# Editing a minibinder against a DUF1667 protein

The target is a DUF1667 domain-containing protein from Clostridiaceae.

Target sequence: MECKKLICIGCPKGCELTVFLDGKQVTKVEGNHCKKGAAYGEKEVTAPTRIVTSTVPVLEGEIPVVPVKTAFDIPKDKILACVQALKNVKVTAPVEIGDVIVHDIVHTGVDVVATKKIRVNATKKYLYKEL

Starting binder sequence: QIEFYAETIDPDGNEINIKLILDEKKGTIFLEINYKSEKIYKELIKNKKKKLKIYLLYEDDETIVLNVDLPNGYLIWMWIDKKEKEIFPNIQPQ

In silico complex, binder last:
């Protein structure tokens, strides 16, 4: 019998959970203060999912990048592929909140969307200031 | 002070954890990066005691955009949302 320890992120209390396994099957979750914590613990060890956040270069934008996120959680085992797929993505201003930057990222059925508006930078060069 | 936390992975699958503290009254940024399970960087940007190369790309009252050079030739692009207290990091080769 094995156990795994993790922190519940679905609960404001941030409960430390202990998830007990018999082979691949969850037998027990301890440490949760609510049913959401127990469900989170079971899901996390059997079928973990995550929102992926990143930035994407923006050509001709007032800001040279735009923050993006997956519109919904994706399987945790697809996060690496998602990160790799985003490294070569570029967009051209203007960008509106909710614009689909990548459709169906890594075959998840989930789009990657912009979370901020980026206006066109009509004539200016960016100034990179070393701190 | 405003504290920001982010975690992500590089294109090789190595985990990176970012802690950033803004002290707007003092005009200082504390930046701690834990990469490949080791604490690699800790810097007070105002005084530049370490030769960490950090570039400010954009700043307004709600947003800071930084690039941070990593020793393996990768860099971190960071969109820092001061209003939502959120960092959007992207680690890529240069």
């Amino acid at each position: 019998m094995e156990c795994k320890k993790l922190i519940c992120i679905g609960c404001p209390k941030g409960c430390e959970l202990t998830v007990f396994l018999d082979g691949k099957q969850v037998t027990k979750v301890e440490g949760n203060h609510c049913k959401k914590g127990a469900a989170y613990g079971e899901k996390e060890v059997t079928a973990p999912t995550r929102i992926v956040t990143s930035t994407v270069p923006v050509l001709e934008g007032e800001i040279p990048v735009v923050p993006v996120k997956t519109a919904f959680d994706i399987p945790k085992d697809k996060i690496l592929a998602c990160v790799q797929a985003l490294k070569n993505v570029k967009v051209t201003a203007p960008v509106e909140i909710g614009d689909v930057i990548v459709h169906d990222i890594v075959h998840t059925g989930v789009d990657v969307v912009a979370t901020k508006k980026i206006r066109v930078n009509a004539t200016k060069k960016y100034l990179y200031k070393e701190l | 002070q405003i504290e920001f936390y982010a975690e992500t992975i590089d294109p090789d699958g190595n985990e990176i954890n970012i802690k950033l503290i803004l002290d707007e009254k003092k005009g200082t940024i504390f930046l701690e990066i834990n990469y490949k399970s080791e604490k690699i960087y800790k810097e007070l940007i105002k005084n530049k005691k370490k030769k960490l190369k950090i570039y400010l790309l954009y700043e307004d009252d709600e947003t800071i955009v930084l690039n941070v050079d990593l020793p393996n030739g990768y860099l971190i692009w960071m969109w820092i949302d001061k209003k939502e207290k959120e960092i959007f990091p992207n680690i890529q080769p240069q």

All structures and binding outcomes described here are computed predictions rather than measurements.

1. Will the target be bound less tightly after the binder edit Ile9 to Val? No, the prediction is tighter binding. In the binder's first strand, Ile9 rests against the target's helical residues Ile79, Leu80 and Val83, and the shorter valine keeps the last two. Among other shifts, binder Phe88 gains contact with target Val68 and Thr115, so the smaller residue may let the binder settle better. This design becomes the template, the best so far and the basis for further edits.

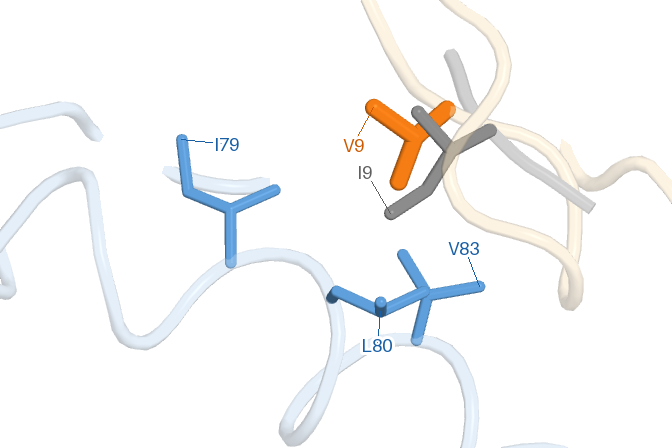
Ile9 to Val, with the old side chain in gray, the new one in orange and target Ile79, Leu80 and Val83 in blue. Only one of the repeated predictions is pictured each time, with dashes for its possible hydrogen bonds; the text goes by what most predictions agree on, which may be fewer bonds.

2. What is the expected affinity change for Trp77 to Thr? An increase. In strand 7, the tryptophan covers target Pro64 and Val65, whereas threonine meets only Val65. Binder Asn90 also trades a hydrogen bond with the backbone of target Thr55 for one with Ser54. The large ring may be more than this spot comfortably holds. Thr77 joins the template.

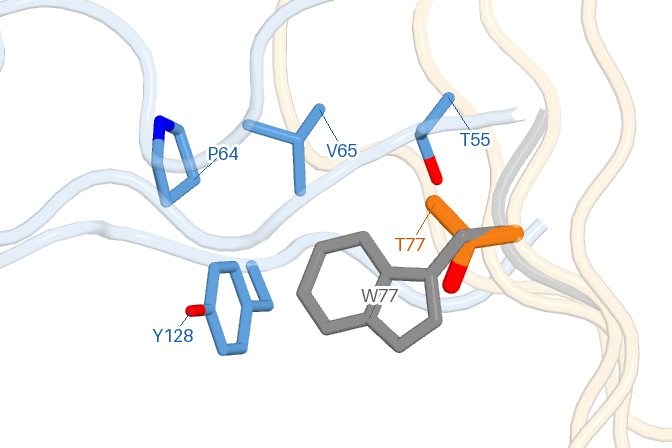
Trp77 to Thr, with target Thr55, Pro64, Val65 and Tyr128.

3. Do Asp12 to Asn and Ser37 to Asn bring about stronger binding than the template's? Yes, stronger binding is predicted. Both lie in loops: before and after, residue 12 only grazes target Leu80 and residue 37 has no lasting contact. Binder Lys50 gains a hydrogen bond to the backbone of target Leu131, but the edited residues' own contacts do not explain the gain. Both edits are kept.

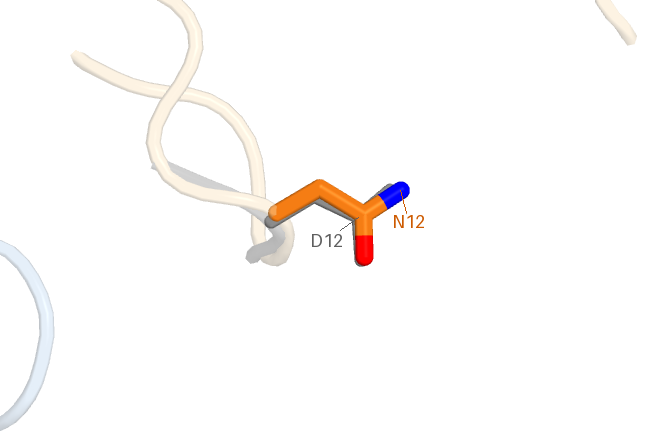
Asp12 to Asn, with no target residue near enough to draw.

4. Is the design with Glu7 to Leu and Ile54 to Val worse at binding than the template? Yes, it is predicted to be worse. Neither residue at position 7, in strand 1, steadily touches the target, and Val54 in strand 5 preserves the backbone hydrogen bond with target Leu131. The contacts offer no clear cause, and both edits are dropped.

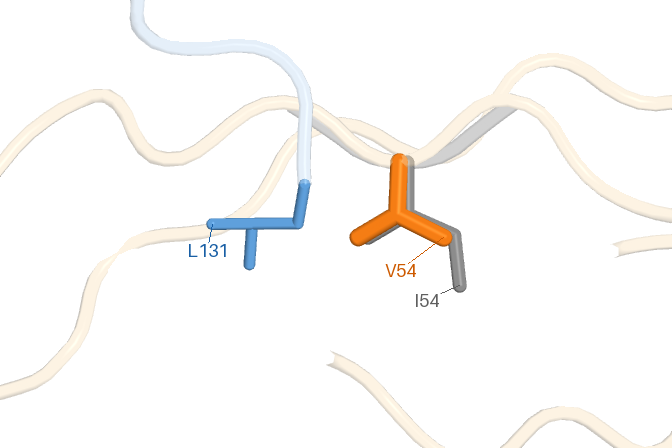
Ile54 to Val, beside target Leu131.

5. Is it correct to say that the Leu75 to Lys design outperforms the template? No, it underperforms in the prediction. This strand 7 position has no stable target contact with either side chain. Replacing a hydrophobic residue with a charged one might unsettle the binder's own fold, though the interface shows no cause. Leu75 stays.

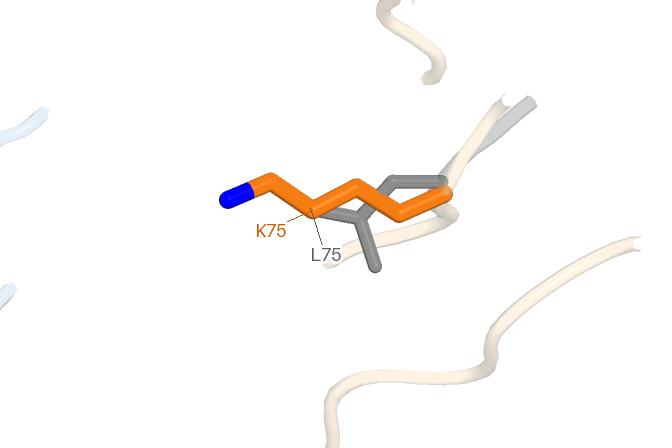
Leu75 to Lys, with no target residue close enough to show.

6. Will the target be held less tightly after Phe88 to Leu and Gln92 to Asp? Yes, far less tightly, as modelled. Both sit in strand 8. Phe88 nestles among target Thr53, Pro67, Val68 and Thr115, while leucine reaches only Pro67. Asp92 keeps the contact with target Lys87 and adds a salt bridge to it. The lost aromatic packing probably outweighs that new pairing, although the edits are not tested separately. Neither is kept.

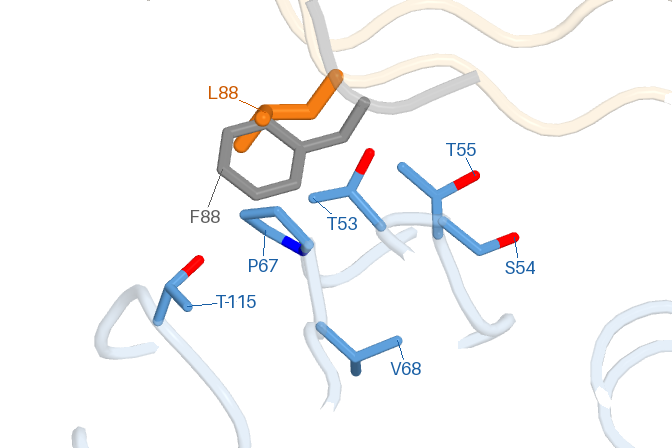
Phe88 to Leu, with target residues including Thr53, Pro67, Val68 and Thr115.

7. What affinity change is expected from Glu86 to Lys with Phe88 to Trp? A large decrease. Residue 86, also in strand 8, just brushes target Thr53 either way. Trp88 retains target Thr53, Pro67 and Val68 but loses Thr115. The larger ring may fit poorly, and the charge reversal at 86 may contribute too. The template stands.

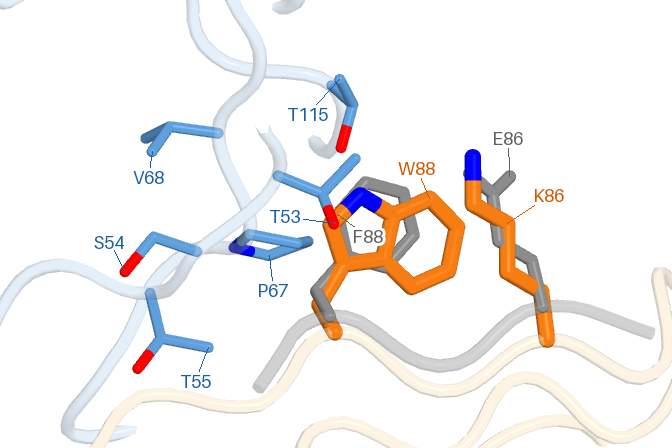
Phe88 to Trp and Glu86 to Lys, with target residues including Thr53, Pro67, Val68 and Thr115.

8. Does Pro93 to Arg strengthen binding relative to the template? No, predicted binding weakens. Near the binder's end, in strand 8, proline lightly touches target Lys87, while arginine finds no steady partner. A positive charge near that lysine, or the loss of proline's rigidity, could be responsible. Pro93 is retained.

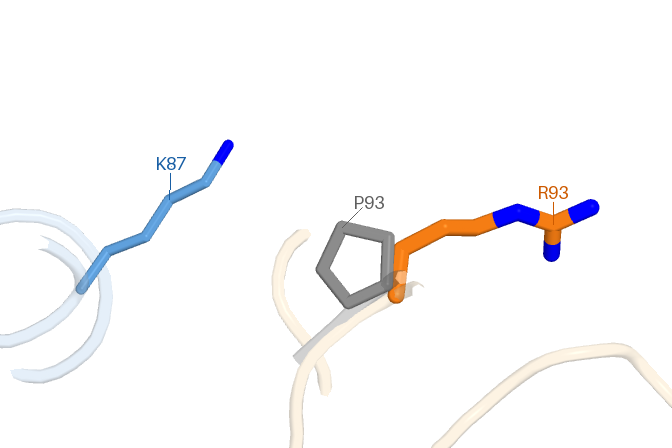
Pro93 to Arg, near target Lys87.

9. Is the Ile87 to Arg design a poorer binder than the template? Yes, it is computed to be far poorer. Ile87, in strand 8, makes only glancing contact with target Thr53. With arginine, the binder cannot be placed reliably on the target, so its contacts are unknown. Isoleucine may support the strand that presents Phe88, and it stays.

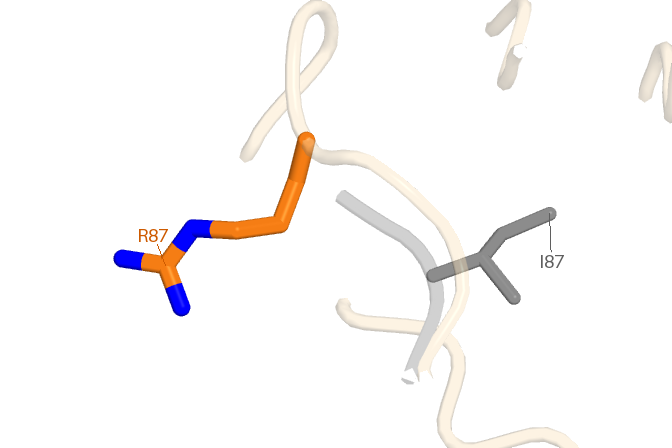
Ile87 to Arg, laid onto the earlier design's pose, with no target residue near enough to draw.

10. Is it fair to say that Lys50 to Gln with Leu66 to His outperforms the template? No, this design is predicted to bind less well. In its loop, Gln50 keeps the hydrogen bond to the backbone of target Leu131 but loses lysine's packing against that residue. In strand 6, His66 presses against Leu131, which Leu66 only skims. Binder Leu57 also loses target Pro64. The added contact apparently does not offset the losses, and both edits are discarded.

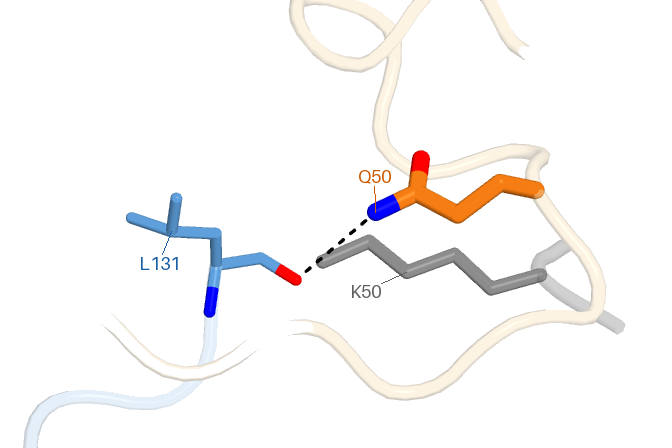
Lys50 to Gln, beside target Leu131.

11. Will the target be bound less tightly after Glu86 to Leu? Yes, looser binding is predicted. The faint contact with target Thr53 disappears, and contacts elsewhere are both gained and lost, leaving the cause unclear. Both designs that replace Glu86 fare worse, so its negative charge may be useful. It remains in the template.

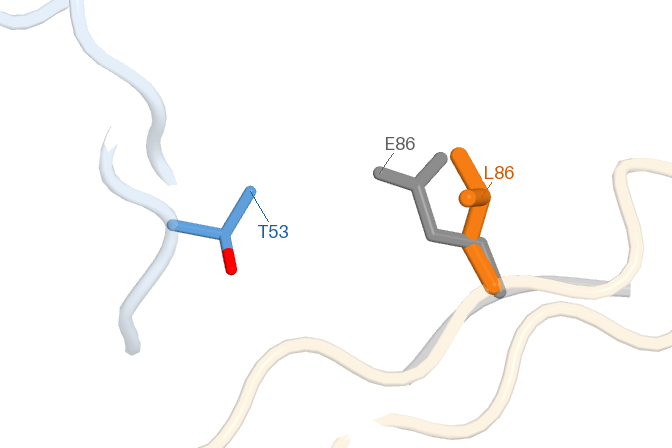
Glu86 to Leu, near target Thr53.

12. How is affinity expected to change with Pro11 to Glu and Asn90 to Gln? It decreases. Loop residue 11 keeps its backbone hydrogen bond to target Gln84. In strand 8, Gln90 still bonds to target Ser54, but swaps packing against Thr55 for a hydrogen bond to its backbone. Added flexibility at either position could be the cost. Neither edit is carried forward.

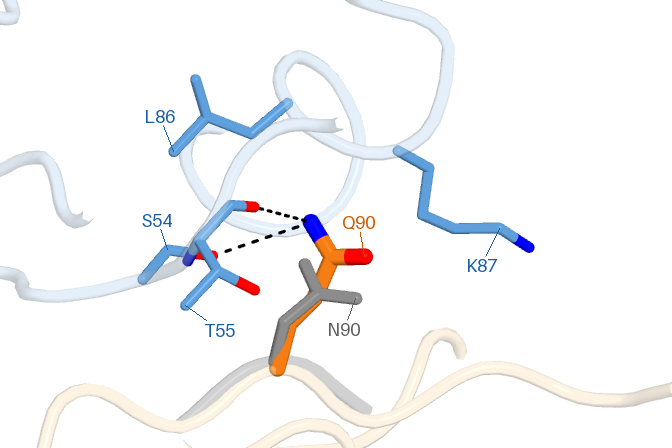
Asn90 to Gln, with target Ser54, Thr55, Leu86 and Lys87.

13. Do Leu66 to Trp and Trp79 to Phe give stronger binding than the template's? Yes, modelled binding is stronger. Trp66 lies against target Leu131, which leucine hardly reaches. In strand 7, Phe79 keeps target Ile63, Val65, Pro67 and Lys116, giving up Ile118. Salt bridges appear from binder Glu7 to target Arg50 and from binder Glu15 to target Lys76, while binder Pro11 loses its bond to target Gln84. Either ring may suit its site better, but the credit cannot be divided. Both enter the template.

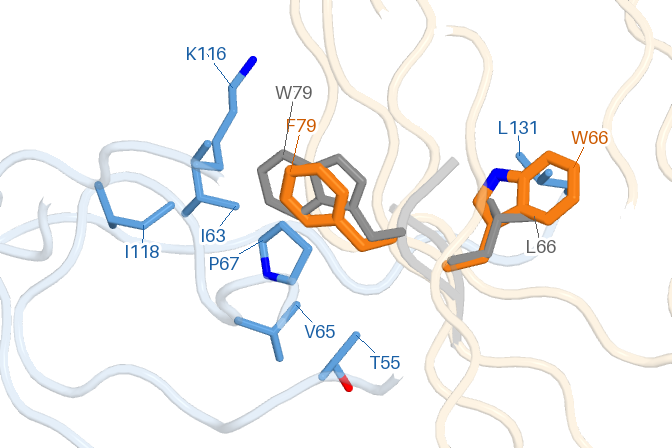
Trp79 to Phe and Leu66 to Trp, with target residues including Ile63, Val65, Pro67, Lys116, Ile118 and Leu131.

14. Is Ile87 to Arg, made on this new template, worse at binding? Yes, far worse by prediction. Arginine, like isoleucine, scarcely meets target Thr53, yet distant contacts slip: binder Val9 loses target Leu80, and binder Lys50 loses its bond to target Leu131. This again suggests a structural role for Ile87, which is kept.

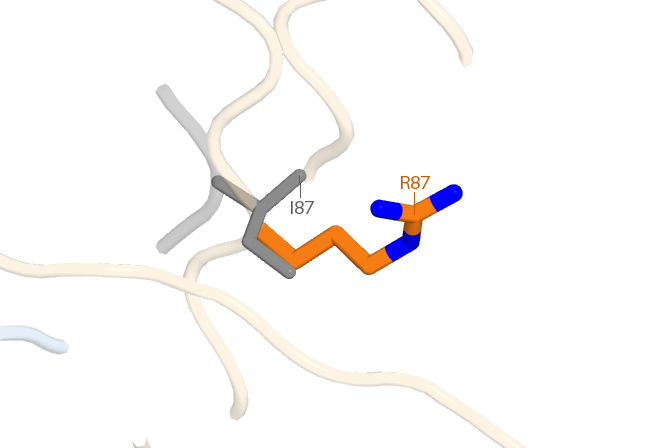
Ile87 to Arg, with no target residue close enough to appear.

15. Is it correct that the binder edit Glu62 to Asp improves on the template? No, predicted performance is on par. The shorter loop side chain loses the salt bridge to target Lys116, while binder Pro11 regains its bond to target Gln84. The bridge may be worth little, or the two changes may cancel. The template keeps Glu62.

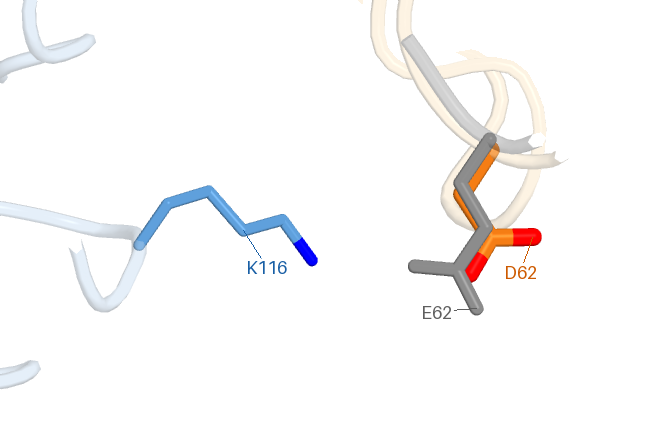
Binder Glu62 to Asp, near target Lys116.

16. Will the target be bound less tightly after the binder edits Tyr55 to Arg and Val65 to Gln? Yes, much weaker binding is expected. In strand 5, Tyr55 lies along target Tyr128, Lys129 and Glu130, and in strand 6, binder Val65 meets the target's own Val65. Both replacements only graze those partners, and binder Leu56 loses its backbone hydrogen bond with target Tyr128. New hydrogen bonds elsewhere seem unable to make up for these losses. The template is unchanged.

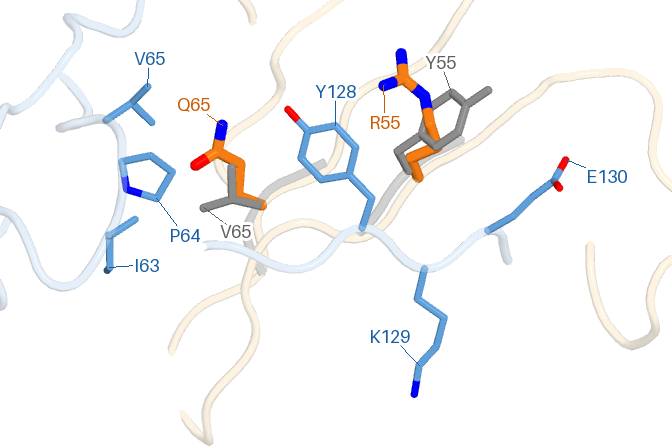
Binder Tyr55 to Arg and Val65 to Gln, with target Ile63, Pro64, Val65, Tyr128, Lys129 and Glu130.

17. What is the expected affinity change for Gly13 to His with Phe88 to Asp? A large decrease. In the template, Gly13 in strand 2 just touches target Leu80, and Phe88 contacts target Thr53, Pro67, Val68 and Thr115. The edited binder has no dependable modelled placement. A small charged group probably suits the phenylalanine's site badly, though added bulk at 13 may also matter. Both edits are dropped.

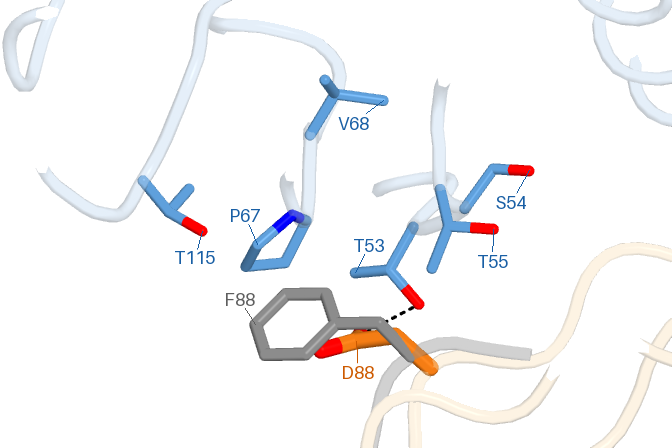
Phe88 to Asp, with target residues including Thr53, Pro67, Val68 and Thr115.

The best overall is design 13, which is predicted to bind far better than the starting binder and has a confidently modelled interface. It carries Ile9 to Val, Asp12 to Asn, Ser37 to Asn, Leu66 to Trp, Trp77 to Thr and Trp79 to Phe.

Final binder sequence: QIEFYAETVDPNGNEINIKLILDEKKGTIFLEINYKNEKIYKELIKNKKKKLKIYLLYEDDETIVWNVDLPNGYLITMFIDKKEKEIFPNIQPQ

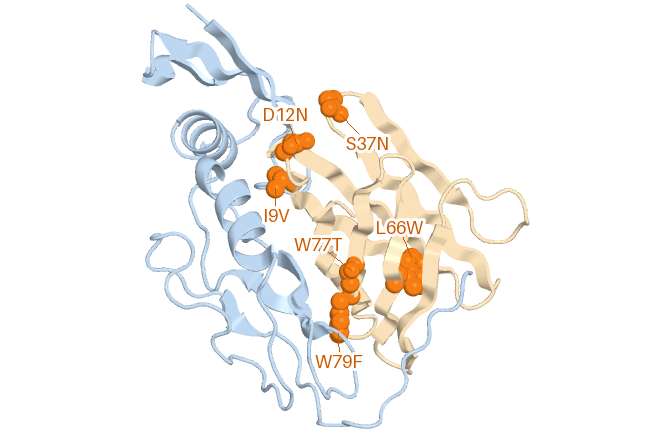
The final complex, with the target in pale blue, the binder in pale orange and side chains that differ from the start as orange spheres.

For this target, the predictions favor well-sized, mostly nonpolar contacts. Binder position 88 does best with phenylalanine against target Thr53, Pro67, Val68 and Thr115; designs with leucine, tryptophan or aspartate there fall far behind, though each carries a second edit. Valine is preferred to isoleucine at binder position 9, facing the target helix, and threonine to tryptophan at 77, facing target Val65. Binder Phe79, over target Ile63, Val65 and Pro67, is favored together with Trp66, against target Leu131.

The favored designs also pair the backbone of binder residues 54 to 57 with the target's tail, Leu127 to Leu131, and keep Tyr55 and Val65 on the binder for packing. Polar links come from binder Glu7, Glu15, Lys50 and Asn90, while the salt bridge from binder Glu62 appears dispensable. The predictions argue against positive charges at binder positions 75, 93 and especially 87, and against replacing Glu86, even though these residues make little or no contact with the target.